Student: Which surface does this nanobody cover on its target, a bacteriocin immunity protein from Aerococcus?

Target: MDLKQSFTESLEHLVESLEANHPEARTTRFVRESLAEVKEAEGVALTGQIQQFLEKAPIVKSSEKLDFSVEEKELWRKVLDHKQLGNNLWGLSL

Starting nanobody: QVQLQESGGGLVQAGGSLRLSCAASGSTSNIWSMDWDRQAPGKQRELVATIFNSGSTFYADSVKGRFTISRDNAKNTVYLQMNSLKPEDTAVYYCNAFTIDGDYNADLYWGQGTQVTVSS

Structure prediction before any mutation:
Amino acid sequence: MDLKQSFTESLEHLVESLEANHPEARTTRFVRESLAEVKEAEGVALTGQIQQFLEKAPIVKSSEKLDFSVEEKELWRKVLDHKQLGNNLWGLSL
Amino acid sequence: QVQLQESGGGLVQAGGSLRLSCAASGSTSNIWSMDWDRQAPGKQRELVATIFNSGSTFYADSVKGRFTISRDNAKNTVYLQMNSLKPEDTAVYYCNAFTIDGDYNADLYWGQGTQVTVSS
Repeated sequence: MDLKQSFTESLEHLVESLEANHPEARTTRFVRESLAEVKEAEGVALTGQIQQFLEKAPIVKSSEKLDFSVEEKELWRKVLDHKQLGNNLWGLSL
Repeated sequence: QVQLQESGGGLVQAGGSLRLSCAASGSTSNIWSMDWDRQAPGKQRELVATIFNSGSTFYADSVKGRFTISRDNAKNTVYLQMNSLKPEDTAVYYCNAFTIDGDYNADLYWGQGTQVTVSS
């Protein structure tokens, strides 16, 4: 499994939902900008950007109140679950 | 519920050093990150340093190379080593913590703050 592809696909699905339901949220802007950065990154920079996103995203979301639907909660969890996979892969550099 | 207690503040001459401590108690197993913020009189509160449960750190530009954040997991305590202190570092320093639940929702907890005063 390609970690960049898995993370990017999950993040794209999250962005689509956030743009539709929370277009003005700070969380939506953060996720949108992070997706763009990840798509342009390679190697160590990519690994660093994914890790930084996974560490910061819950904190950014906590800065505002967003009512997530069941679908949005699942999309959010799918993206953030990559933290567990990253623990096994980051030491090798992508 | 997480409770945070800062200590180690005080009066120090410019060029000197202080080490701040922030002891966490309560439900500490879910701590995702801990921060030091500071607020000088008449200024907005600003982020100084962060340490994540992964060990990753972040520093504000104004303190890079002078301040070091670290943690002792056995004591649930985070430290801020402040070297080469300047009068501009005078502020109340606050510890805070983010916890994460099973759905990756974060909650924020604050300490009461500790005063650091740097004299010229």

Tutor: It covers a largely helical face, where the target's nonpolar Pro58, Ile59 and Leu80 lie among charged residues such as Glu55, Lys61 and Asp81. Every structure and outcome here is a computed prediction, with no assay behind it. Numbering runs sequentially along each chain, without an antibody scheme.

Student: What does W32Y/F52R do? The binder's Trp32, in CDR1, hydrogen-bonds to the target's Glu55 backbone and lies against Glu55, Pro58, Ile59 and Lys83. Phe52, in CDR2, also rests on Glu55.

Tutor: It gives a large predicted loss, with no reliable binding pose. A smaller ring may cover the patch poorly, or arginine may replace aromatic packing badly; the pair cannot tell us which.

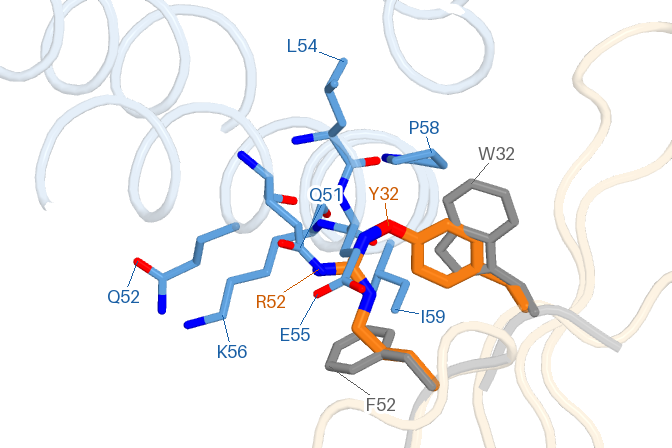
W32Y/F52R near target Glu55, Pro58 and Ile59, with old side chains gray, new ones orange and target residues blue. Dashes in these pictures mark polar contacts in a single prediction; some don't hold up in repeat predictions, and the text doesn't count them.

Student: Ser54 and Ser56 in CDR2 both hydrogen-bond to the target's Glu55. What about S54Y/S56Q?

Tutor: That is expected to reduce affinity sharply, and the nanobody cannot be placed with confidence. Two short hydroxyl side chains probably meet the carboxylate in a way longer ones cannot.

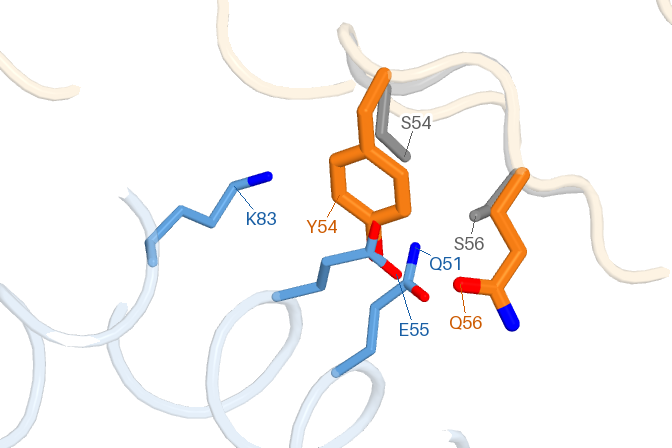
S54Y/S56Q beside target Gln51, Glu55 and Lys83.

Student: S54A/Y104L alters one of those serines along with CDR3's Tyr104. What does that tyrosine touch, and how does the variant fare?

Tutor: Tyr104 lies against the target's Arg77, Leu80 and Asp81, hydrogen-bonding to Asp81 and, through its own backbone, to Trp76. The variant is predicted to be strongly deleterious and has no dependable pose. Each change removes a hydroxyl, so either could cost a hydrogen bond.

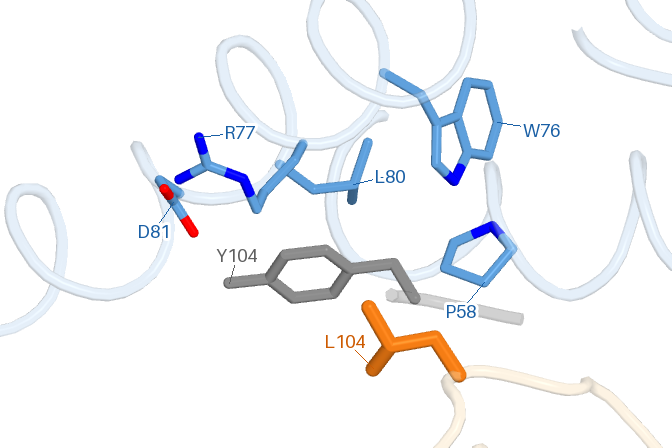
Y104L among target Trp76, Arg77, Leu80 and Asp81.

Student: And S33Q/I100Y? Ser33 in CDR1 grazes the target's Ile59, while Ile100 in CDR3 sits on its Pro58.

Tutor: Binding is predicted to weaken greatly. No trustworthy pose shows why, though both replacements are larger and may crowd the helix.

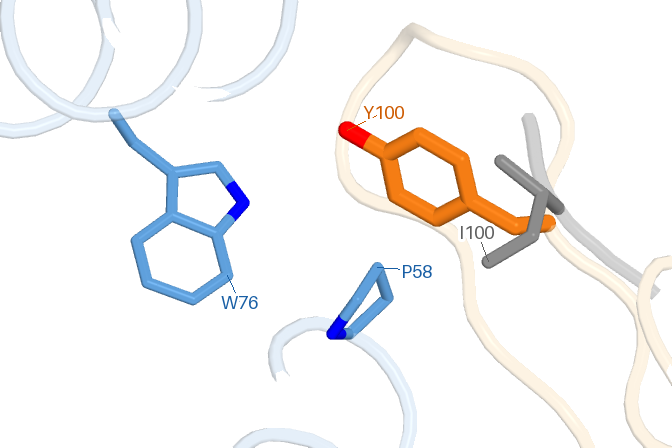
I100Y with target Pro58 and Trp76.

Student: S33Y/D103E changes the same serine and CDR3's Asp103, which just brushes the target's Trp76. What follows?

Tutor: A large predicted loss, with the binding mode unresolved. Position 33 may have little room, but neither variant enlarges it alone.

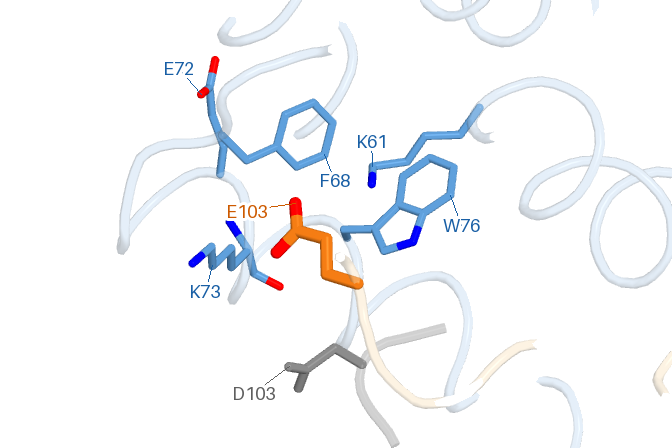
D103E near target Lys61, Lys73 and Trp76.

Student: How about S54R/Y104H, at the binder residues that bond to the target's Glu55 and Asp81?

Tutor: It is expected to reduce affinity greatly, and no convincing complex forms. Arginine offers a complementary charge but may not fit serine's space, while histidine lacks tyrosine's reach.

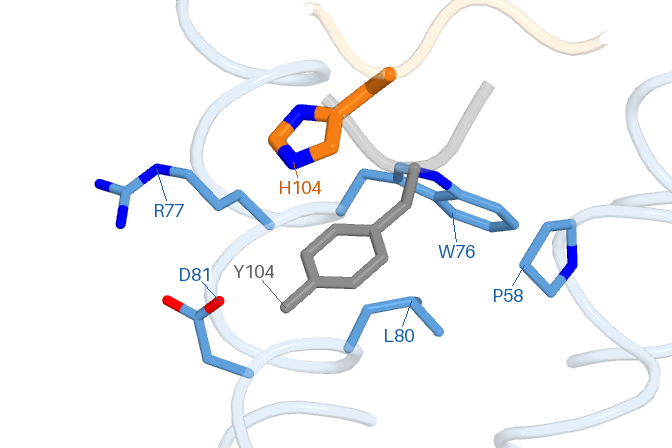
Y104H facing target Arg77, Leu80 and Asp81.

Student: What happens with F52L/Y104F, which alters the binder's rings resting on target Glu55 and Leu80?

Tutor: The predicted loss is large, and the placement uncertain. Phenylalanine keeps tyrosine's ring without its hydroxyl, suggesting that the Asp81 bond matters, although losing the ring at position 52 could also be responsible.

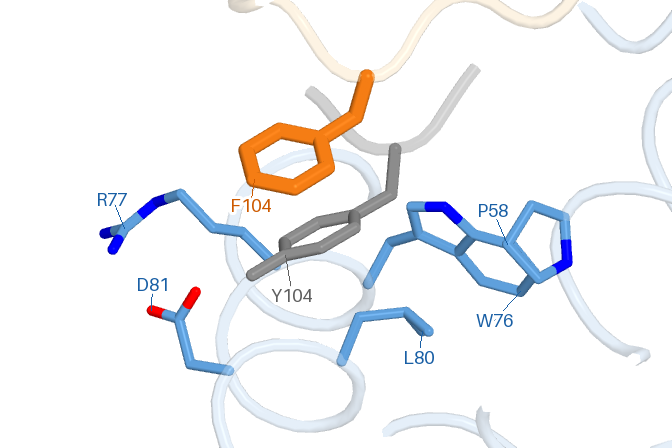
Y104F with target Trp76, Leu80 and Asp81.

Student: S54V/D103M replaces a binder serine bonded to target Glu55 and the aspartate skimming target Trp76. What is expected?

Tutor: It is predicted to weaken binding severely, leaving no credible pose. Valine's side chain cannot donate serine's hydrogen bond. Small, branched, aromatic and charged replacements of Ser54 all accompany losses, though always alongside another change.

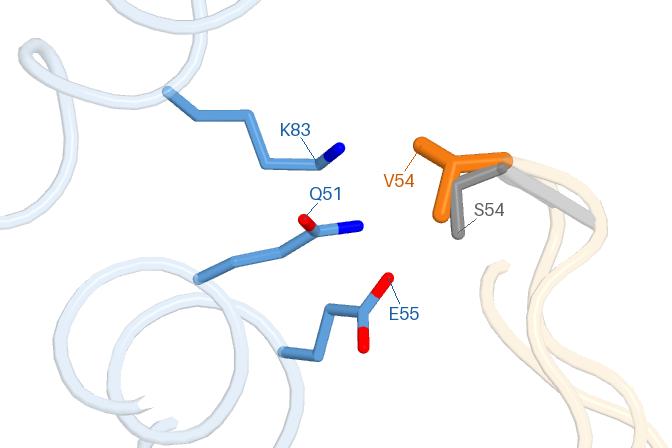
S54V next to target Gln51, Glu55 and Lys83.

Student: What of F58E/N105D? The binder's Phe58, in CDR2, has no steady contact, and Asn105, in CDR3, hydrogen-bonds to the target's Lys61.

Tutor: This is a predicted gain, and the variant becomes the incumbent, the design that further changes build on. Glu58 forms a salt bridge with target Lys56, and Asp105 with Lys61. Pairing acids with these lysines probably helps, though their separate contributions are unknown.

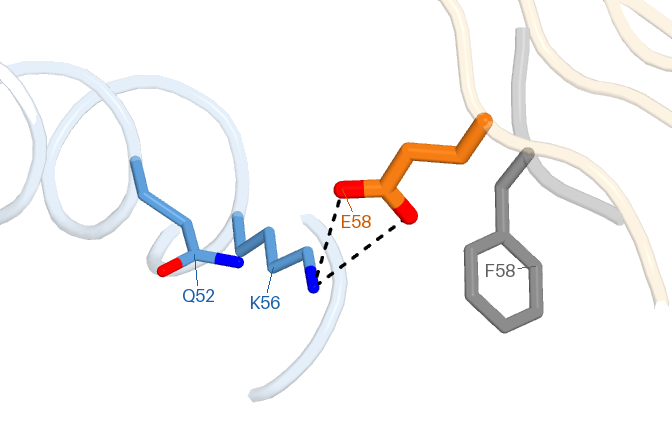
F58E beside target Gln52 and Lys56.

Student: And F98Y/Y104D? In CDR3, Phe98 leans on the target's Ile59, while Tyr104 keeps its contacts and also bonds to the target's Leu80 backbone.

Tutor: Against the incumbent, it is predicted to be highly deleterious, with no reliable pose. Aspartate removes the ring and may repel target Asp81; an added hydroxyl at position 98 may also suit Ile59 poorly.

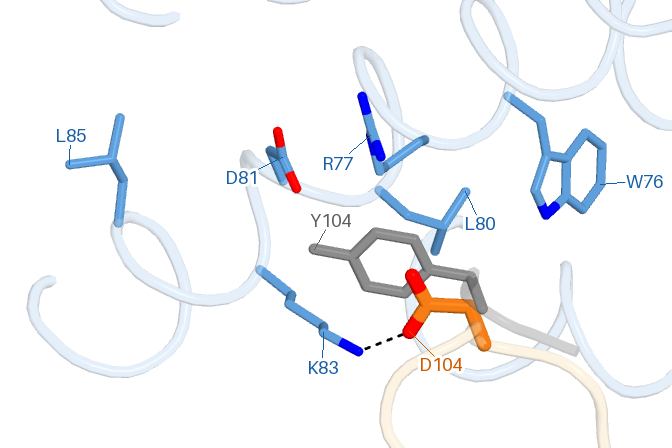
Y104D near target Arg77, Leu80, Asp81 and Lys83.

Student: I31R/Y104F pairs that tyrosine with CDR1's Ile31, which has no lasting contact. How does it compare?

Tutor: It is expected to reduce affinity substantially, and its position on the target is unclear. Two variants now share Y104F and a large loss, which adds to the case for the hydroxyl without isolating it.

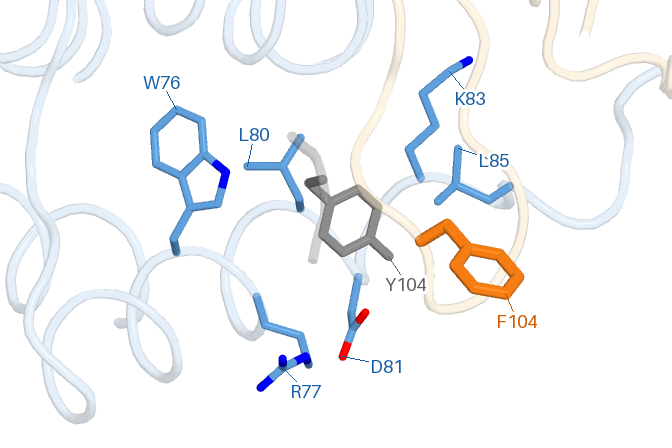
Y104F alongside target Leu80, Asp81 and Lys83.

Student: In N53Y/G102S, CDR2's Asn53 scarcely reaches the target's Lys83, and CDR3's Gly102 grazes its Arg77. What is the result?

Tutor: The pair is predicted to strengthen binding and joins the incumbent. Tyr53 hydrogen-bonds to target Gln51 and lies against Glu55 and Lys83, and the binder's Tyr104 gains packing with Lys83. Ser102 still only grazes Arg77, so the new ring filling spare space is a plausible, unproven explanation.

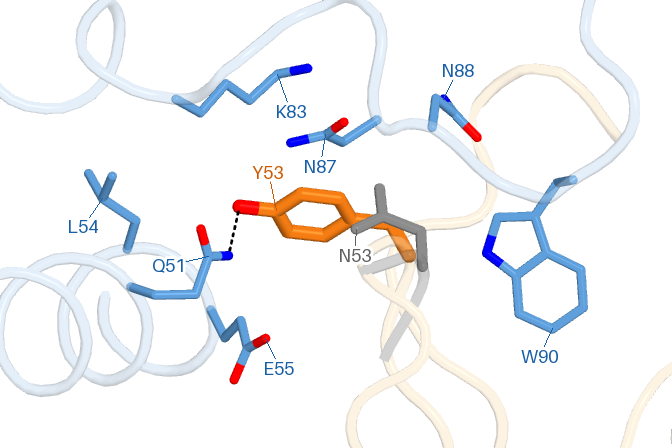
N53Y among target Gln51, Glu55, Lys83 and Trp90.

Student: The binder's Ile31 now rests on target Trp90, and Tyr104 spans target Arg77, Leu80, Asp81 and Lys83. What does I31F/Y104M do?

Tutor: It brings a predicted loss, milder than the earlier ones. The pose shifts, Phe31 finds no steady partner, and Met104 keeps only Leu80 packing and the backbone bond to target Trp76. Binder Ser56 takes over the bond to target Gln51 from Tyr53, while framework Arg71 leaves Trp90. Methionine seems to supply only part of tyrosine's packing and none of its side-chain bonding.

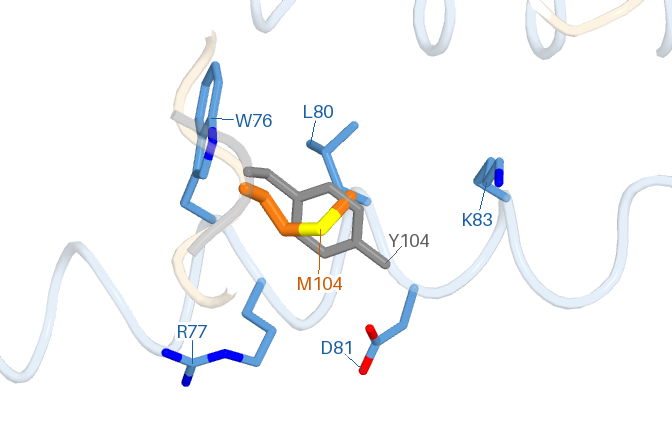
Y104M with target Trp76, Leu80 and Asp81.

Student: T99V/D101N changes two CDR3 residues without steady target contacts. Does it matter?

Tutor: It is expected to enhance affinity, so both changes carry forward. Val99 still has no steady contact, and Asn101 only brushes target Leu94. Elsewhere, binder Tyr53 trades its Gln51 bond for packing against the target's loop residues Asn88 and Trp90, and binder Phe52 leaves target Lys56. The changed residues' own contacts do not explain the gain; the effect may be indirect.

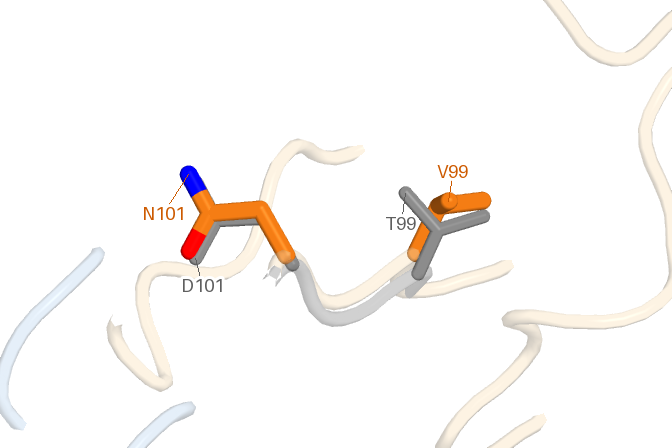
T99V/D101N, with no target residue close enough to be drawn.

Student: What do the binder's Trp32 and Tyr53 touch in this incumbent, and what does W32Y/Y53M do?

Tutor: Trp32 holds its original contacts plus target Leu80 and Leu92. Tyr53 nestles against target Glu55, Leu85, Asn88, Trp90 and Leu92, with a backbone-to-backbone bond to Leu89. Replacing both is predicted to weaken binding greatly. Tyr32 retains only packing with Glu55 and Lys83, and Met53 meets only Lys83. Binder Phe52 regains target Lys56, apparently too little to offset the lost nonpolar coverage and hydrogen bonds.

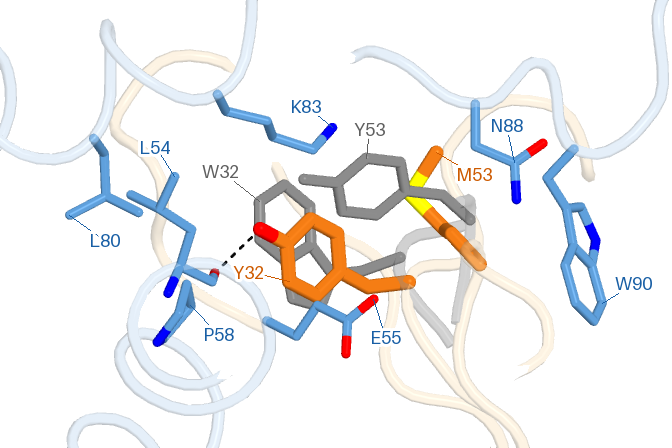
W32Y/Y53M near target Glu55, Pro58, Lys83 and Trp90.

Student: And S102I/Y104G? The binder's Ser102 skims target Arg77 and Leu94, while Tyr104 now also lies against Leu94 and bonds to both Asp81 and Lys83.

Tutor: The result is a large predicted loss. Ile102 merely grazes Arg77, and Gly104 makes just a backbone bond to target Lys61. Binder Trp32 loses packing with target Glu55, Ile59 and Leu92, although binder Tyr53 and Val78 pick up Lys83 and Trp90 respectively. Removing the ring may loosen the interface well beyond its own site.

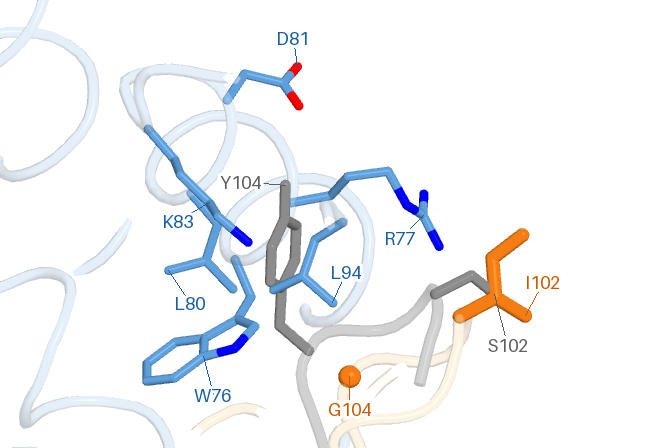
S102I/Y104G beside target Arg77, Asp81, Lys83 and Leu94.

Student: What about I31E/S56E, where the binder's isoleucine touches target Trp90 and its serine bonds to target Glu55?

Tutor: That is predicted to be strongly deleterious. Glu56 sits near the like-charged Glu55, and Glu31 hardly reaches target Lys83. The pose shifts, and despite some new contacts elsewhere, binder Trp32 loses its hold on target Glu55 and Pro58. Charge repulsion and lost nonpolar packing are both likely contributors.

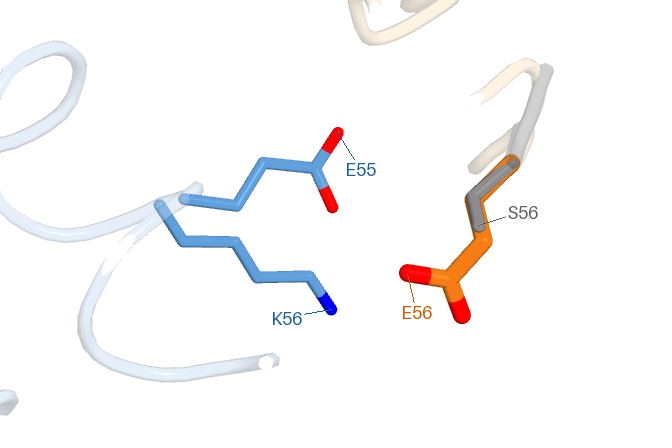
S56E with target Glu55 and Lys56.

Student: Which design comes out best overall?

Tutor: The incumbent carrying N53Y/F58E/T99V/D101N/G102S/N105D, a large predicted gain over the start, with a confidently modelled interface.

Its sequence: QVQLQESGGGLVQAGGSLRLSCAASGSTSNIWSMDWDRQAPGKQRELVATIFYSGSTEYADSVKGRFTISRDNAKNTVYLQMNSLKPEDTAVYYCNAFVINSDYDADLYWGQGTQVTVSS

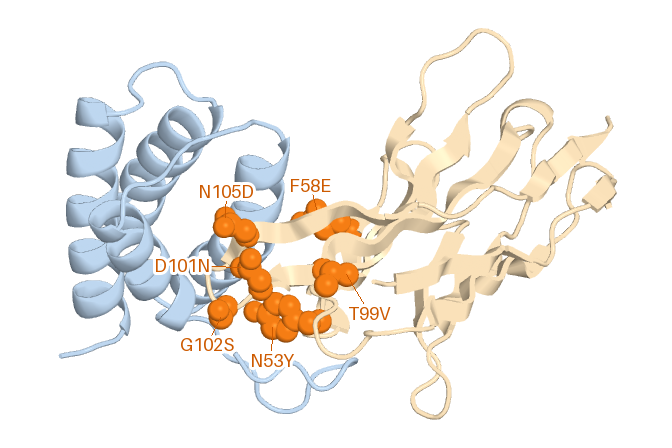
The whole final complex, with the target pale blue, the binder pale orange and side chains that differ from the start as orange spheres.

Student: So what does this target want from a binder?

Tutor: The predictions favor an aromatic core. On the binder, Trp32 covers the target's Pro58 and Ile59 patch, supported by Phe52, Phe98 and Ile100. Tyr104 supplies a ring for target Leu80 and a hydroxyl suited to Asp81. Tyr53, Ile31 and framework Arg71 engage the target loop around Leu89 and Trp90.

Around that core, they favor small hydrogen-bond donors at binder positions 54 and 56 for target Glu55, and acids at 58, 103 and 105 for target Lys56, Arg77 and Lys61 respectively.

They disfavor shrinking the core aromatics, replacing Tyr104 even with phenylalanine, enlarging Ser33, or replacing the paired serines, as with an acid beside Glu55. Because every variant carries two changes, each preference at a single position remains an inference.